# Designing a minibinder against a DUF4926 domain

How can a small helical protein grip a surface that mixes acidic side chains, exposed backbone and hydrophobic patches? Polar groups need partners to repay the cost of shedding water, while nonpolar groups need a close fit. That was the problem posed by a largely beta-strand site on a DUF4926 domain-containing protein from Desulfobacterales.

Target sequence: MNIGDAVELVKDIPGKKLYSGMQGTIVDTHLGAYEIEFTNSDGETIDFLSLTPDNFIVTWTIENNNFVPAADQAIELIKRLPTQLTQQVLDFIRFISIYRQKPTTRLFD

Starting binder, 71 residues: VPPKYPLTAQDRAGLRRFLFLRRRFEARRRRPGGFRSEESARRYAEAVEDLGRRYRAQFGDDFEPYLRLLQ

All structures here were modeled, so every binding effect is a prediction rather than a measurement. A script chose the substitutions, and each round was compared with the baseline, the best design up to that point.

## 1. Leu21 to Met, Arg24 to Trp, Arg28 to Lys, Ser40 to Ala

The predicted consequence was greatly weakened binding. In the baseline, the binder's Arg24 formed a salt bridge with target Glu37 and hydrogen bonds to Thr45 and the Gly43 backbone. Arg28 paired with target Glu35, Ser40 bonded to Asp28, and Leu21 rested on Gly4. Trp cannot form a salt bridge and Ala lacks a hydroxyl, but with no reliable pose for the variant, the cause stayed open.

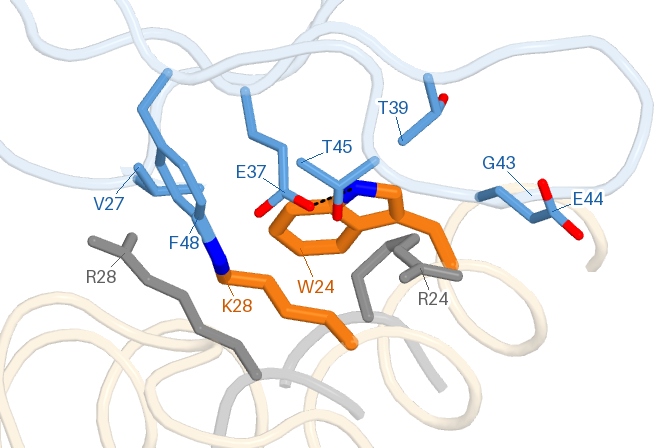
Arg24 to Trp and Arg28 to Lys near target Val27, Glu37, Thr45 and Phe48, with old side chains gray, new ones orange and target residues blue. Each close-up shows one of several predicted models, with close polar atoms joined by dashes; only those that persist from model to model count as bonds in the text.

## 2. Arg24 to Gln, Arg28 to Lys, Ser40 to Arg, Leu51 to Lys

With these substitutions, the target was expected to find the binder a much looser partner. The model could not place it with confidence. Gln24 removed the charge facing target Glu37, while Lys51 put a charge where Leu had touched target Ile62 and Asn65. Either could have been costly.

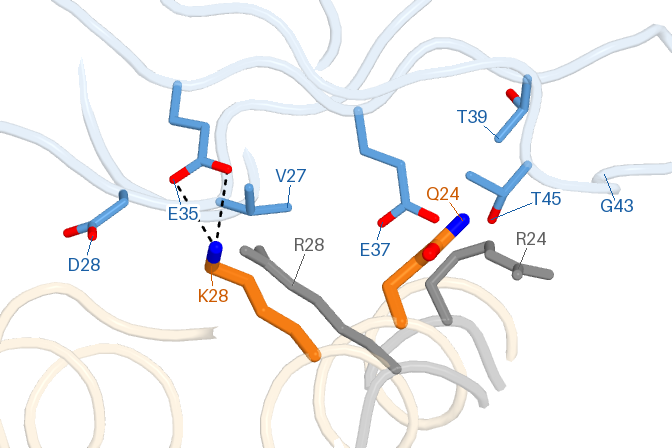
Arg24 to Gln and Arg28 to Lys near target Val27, Glu35, Glu37 and Thr45.

## 3. Tyr44 to Trp, Arg54 to His

This pair came out behind the baseline in the prediction. Trp44 kept Tyr's packing against target Ile3 and Val27 and added a hydrogen bond to the Val27 backbone. His54 still bonded to target Asn65 but lost Arg's bonds to the backbone of Ile62 and Glu63. The shorter reach of His was a plausible cause, though neither change was tested alone.

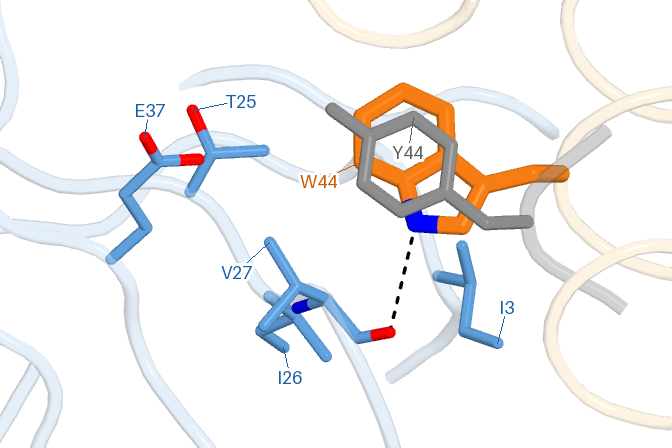
Tyr44 to Trp beside target Ile3, Thr25 and Val27.

## 4. Phe20 to His, Leu21 to Ser, Arg43 to His, Arg54 to Tyr

This variant's modeled engagement with the target faded sharply, leaving no dependable pose. The binder's Phe20 had only grazed the target, but Leu21 had covered target Gly4, Arg43 had paired with Asp28, and Arg54 had bonded to the loop at Ile62 and Glu63. Losing nonpolar bulk and two charges together may have been too much.

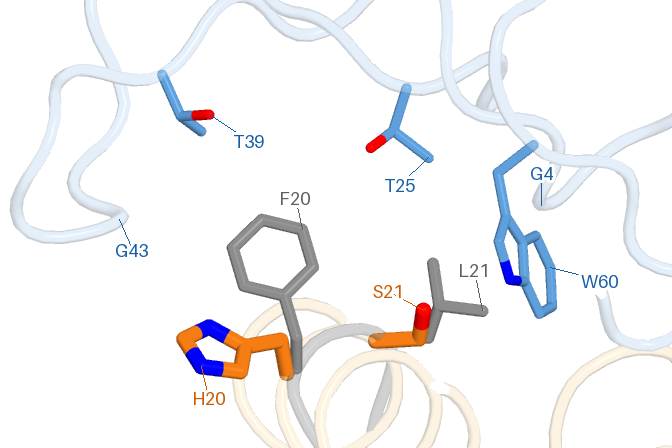
Phe20 to His and Leu21 to Ser, overlaid on the earlier pose, near target Gly4, Thr25, Thr39 and Trp60.

## 5. Phe20 to Gln, Arg43 to Met

Much weaker binding was the computed consequence, and the binder's placement was uncertain. Arg43 had both leaned on target Ile3 and formed a salt bridge with Asp28. Met could in principle do only the first job, although Gln20 may also have contributed.

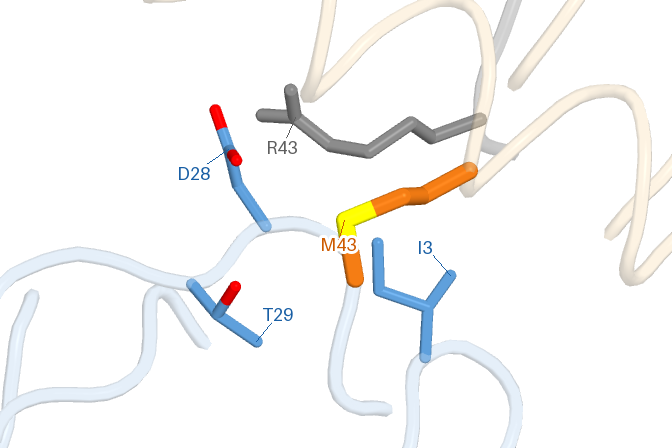
Arg43 to Met near target Ile3, Asp28 and Thr29.

## 6. Arg43 to Met, Tyr44 to Met

The target was predicted to find this binder a looser partner. No trustworthy pose emerged. The pair removed the charge beside target Asp28 and the ring lying on Ile3 and Val27, suggesting that flexible hydrophobic chains alone did not satisfy this mixed patch.

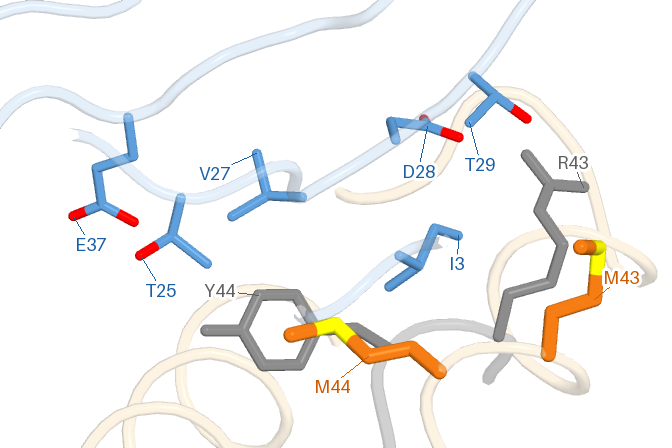
Arg43 to Met and Tyr44 to Met near target Ile3, Val27 and Asp28.

## 7. Ser40 to Arg, Arg54 to Asn

In the model, this pair finished far behind the baseline. Ser40 had made a hydrogen bond to target Asp28. Arg offered a complementary charge but much more bulk, and Asn54 was probably too short for Arg54's backbone bonds. Without a settled pose, neither explanation could be checked.

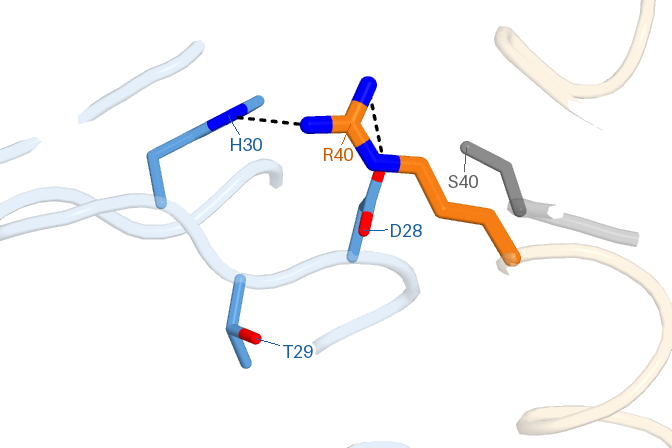
Ser40 to Arg near target Asp28, Thr29 and His30.

## 8. Gln10 to Tyr, Leu21 to Asn, Arg36 to Asn, Arg43 to Trp

Predicted engagement fell steeply, with no convincing arrangement of the complex. The binder's Gln10 and loop residue Arg36 had merely brushed target Asn66 and His30, respectively. The likelier losses were Leu21's nonpolar cover over target Gly4 and Arg43's salt bridge to Asp28.

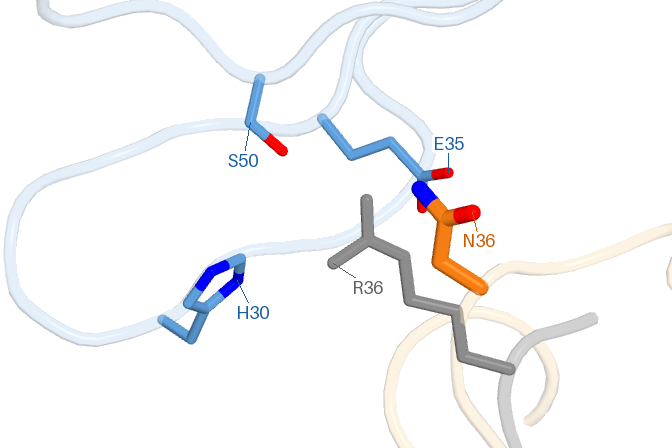
Arg36 to Asn, superimposed on the earlier pose, near target His30, Glu35 and Ser50.

## 9. Arg17 to Leu

The consequence of this single substitution was far weaker predicted binding. Arg17, on the binder's first helix, had packed against target Ala6 and Trp60 while hydrogen bonding to Thr25 and the Gly4 backbone. Leu's side chain cannot make such bonds, and the variant had no well-defined pose. Arg's long stem and polar tip apparently suited this spot together.

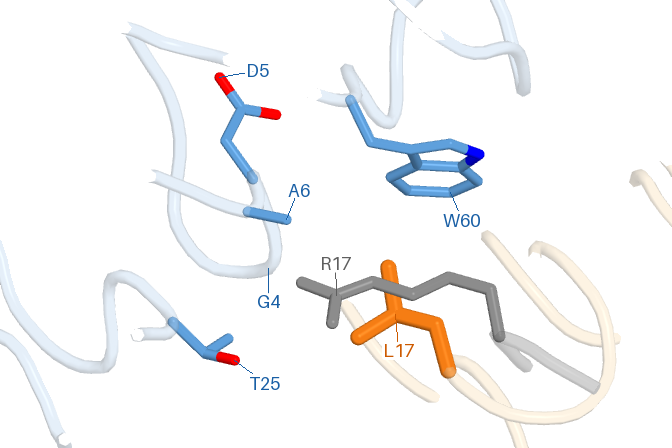
Arg17 to Leu among target Gly4, Ala6, Thr25 and Trp60.

## 10. Arg31 to Tyr, Ser40 to Thr, Tyr44 to Phe, Leu51 to Met

These changes were expected to give the target a looser partner. Thr40 kept the bond to target Asp28, and Phe44 stayed on Ile3 and Val27. Met51 retained target Ile62 and exchanged Asn65 for Trp60, while Tyr31 lost Arg's faint contact with Thr45 and Phe48. Such modest shifts did not clearly explain the decline.

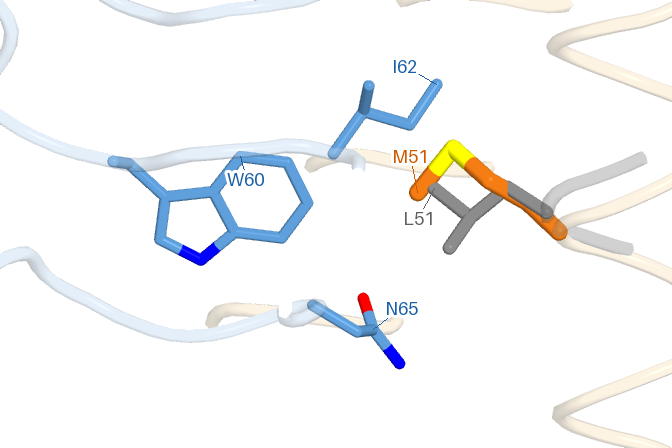
Leu51 to Met near target Trp60, Ile62 and Asn65.

## 11. Pro65 to Ala

This substitution came out about level with the baseline in the prediction and was not kept. Neither residue, on the binder's third helix, made steady contact with the target. Elsewhere, Arg43 gained a bond to the backbone of target Thr29, without evident benefit.

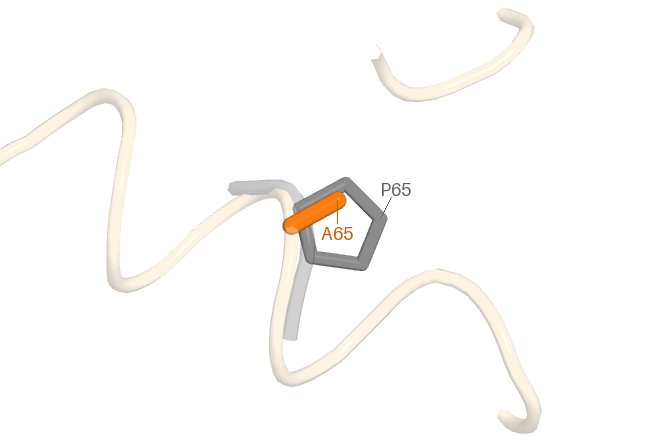
Pro65 to Ala, with no target residue close enough to draw.

## 12. Tyr44 to Asn

Modeled engagement intensified greatly, and this variant became the baseline. Asn44, on the second helix, still touched target Ile3 but traded packing on Val27 for a hydrogen bond to its backbone. The binder's Arg28 switched from target Glu35 to Glu37, and Arg43 gained a bond to Thr29. Trp44 had made a Val27 backbone bond in an unsuccessful pair, so the gain may have depended on these surrounding adjustments too.

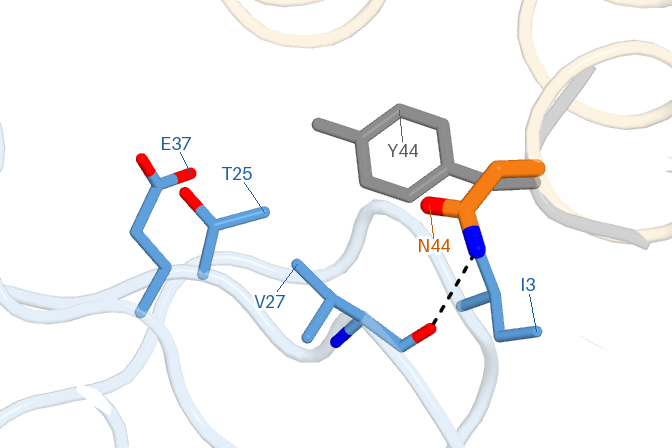
Tyr44 to Asn near target Ile3, Val27 and Glu37.

## 13. Gln10 to Arg, Arg43 to Lys

The computed consequence was stronger binding, and both substitutions were carried forward. Arg10 added a hydrogen bond to target Asn66, which Gln had only rested against. Lys43 stayed on target Ile3 but, in this model, lost Arg's links to Asp28 and Thr29. The contacts pointed toward Arg10, though its effect was not isolated.

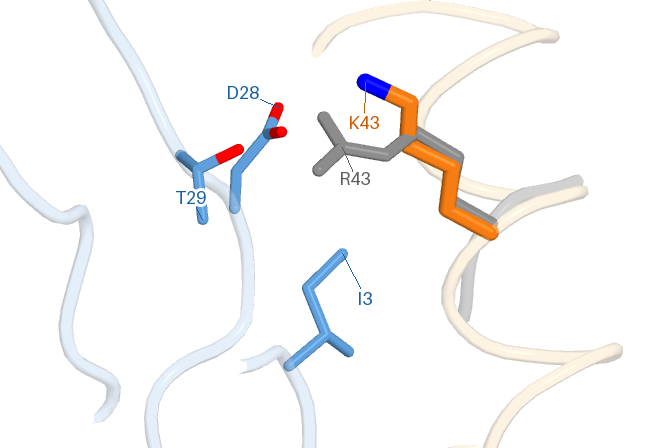
Arg43 to Lys beside target Ile3, Asp28 and Thr29.

## 14. Leu51 to Phe

The target was predicted to find this a far looser partner. Leu51 had by now settled against target Trp60 and Ile62, whereas Phe touched Ile62 and Asn65. The binder's Ala13 also lost target Phe67, and Asn44 lost Ile3. In this setting, the larger ring seemed to disturb the seating of both helices.

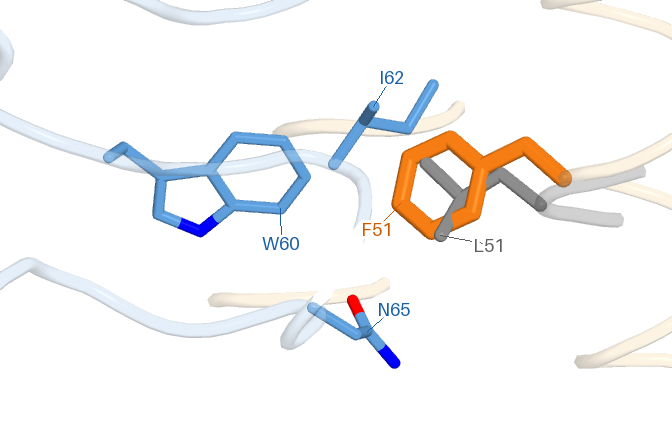
Leu51 to Phe near target Trp60, Ile62 and Asn65.

## 15. Ala9 to Arg

The prediction put this variant roughly level with the baseline, which stayed unchanged. Neither Ala9 nor Arg9 held a target contact, so the extra charge apparently had no partner. A new bond from the binder's Arg17 to the backbone of target Asp5 brought no clear advantage.

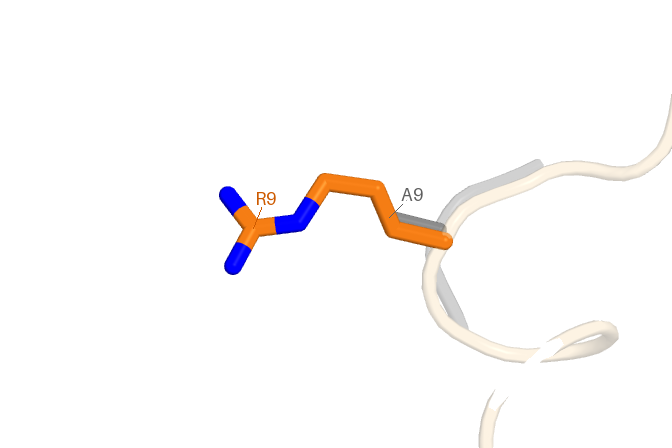
Ala9 to Arg, with no target residue near enough to show.

## 16. Asn44 to Tyr, Leu51 to Phe, Tyr55 to Leu, Arg68 to Glu

Predicted engagement grew, and all four substitutions entered the baseline. Tyr44 packed on target Ile3 and Val27 again, and Phe51 now reached Trp60, Ile62 and Asn65 together. Leu55 only skimmed Asn65, where Tyr had packed, and position 68 stayed off the interface. The binder's Arg10, Arg17 and Lys43 gained backbone bonds to target Asn65, Asp5 and Thr29, respectively, while Phe20 lost Thr39.

The smaller residue at 55 may have made room for Phe51, but no variant tested that alone. Two changes that had looked unfavorable, adding Phe51 and having Tyr at 44, were compatible with a gain in this combination.

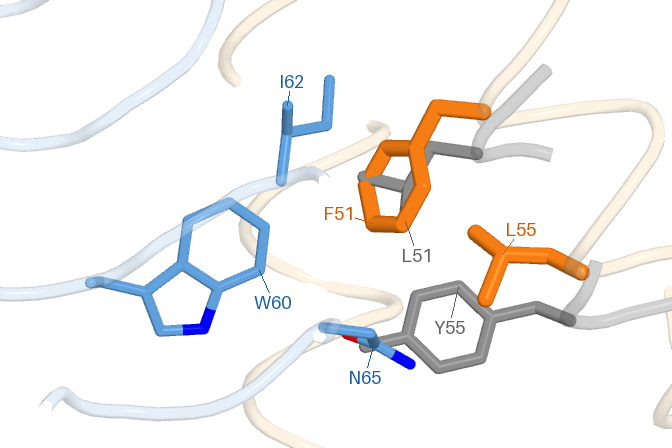
Leu51 to Phe and Tyr55 to Leu near target Trp60, Ile62 and Asn65.

## 17. Arg10 to Glu, Lys43 to Glu

These charge reversals had sharply weakened binding as their predicted consequence. Arg10 had bonded to the backbone of target Asn64 and Asn65 and lain against Asn66, whereas Glu10 held no contact. Lys43 had regained the salt bridge with target Asp28, so Glu43 put like charges side by side, probably causing repulsion. The binder's Ala13 also lost target Phe67.

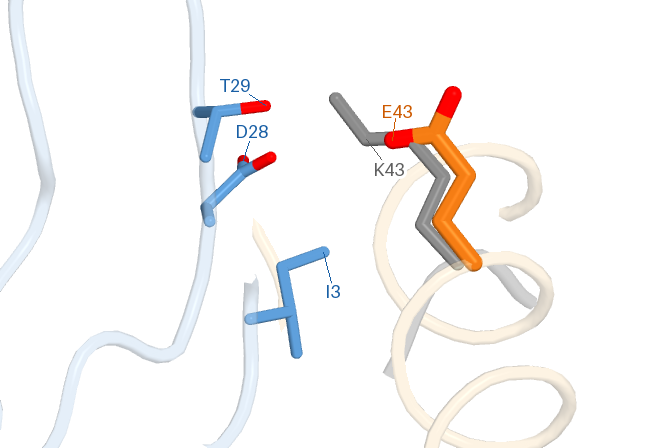
Lys43 to Glu near target Ile3, Asp28 and Thr29.

## What this target wants from a binder

The best design came from round 16, with a confidently modeled interface and much stronger predicted binding than the start. It carried Gln10 to Arg, Arg43 to Lys, Leu51 to Phe, Tyr55 to Leu and Arg68 to Glu.

Final binder: VPPKYPLTARDRAGLRRFLFLRRRFEARRRRPGGFRSEESARKYAEAVEDFGRRLRAQFGDDFEPYLELLQ

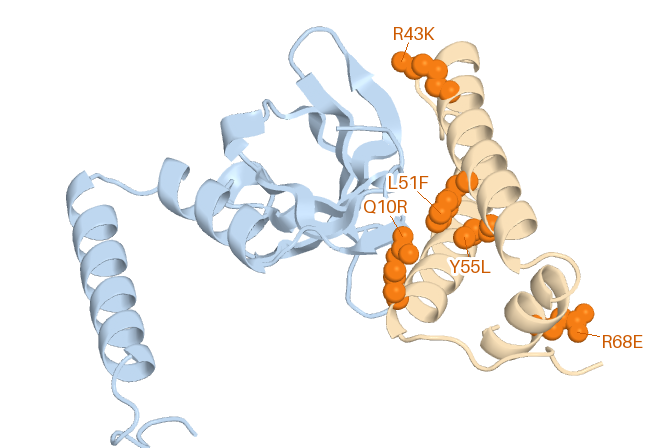
The final complex, with the target pale blue, the binder pale orange and side chains that differ from the start as orange spheres.

The predictions favored long, basic side chains at the polar contacts. Arg17 had the clearest individual support, spanning target Gly4, Asp5, Ala6, Thr25 and Trp60. Evidence for the rest came from combined changes and modeled contacts. The binder's Arg24 paired with target Glu37, Arg28 and Arg36 with Glu35, and Lys43 with Asp28, which also accepted a bond from the small Ser40. Arg10 and Arg54 reached the target's backbone from Ile62 to Asn65.

Between these contacts, the models favored fitted nonpolar packing, with the binder's Ala13 on target Phe67, Leu21 on Gly4 and Ala47 on Ile3. Position 44 could use either Asn for a backbone bond or Tyr for packing, and Phe51 suited the Trp60 and Ile62 patch only alongside other changes.

The predictions argued against replacing Arg17 with a purely hydrophobic residue, removing the positive charge at 43, making 10 and 43 acidic together, or enlarging 51 in isolation. Single substitutions away from the interface offered little.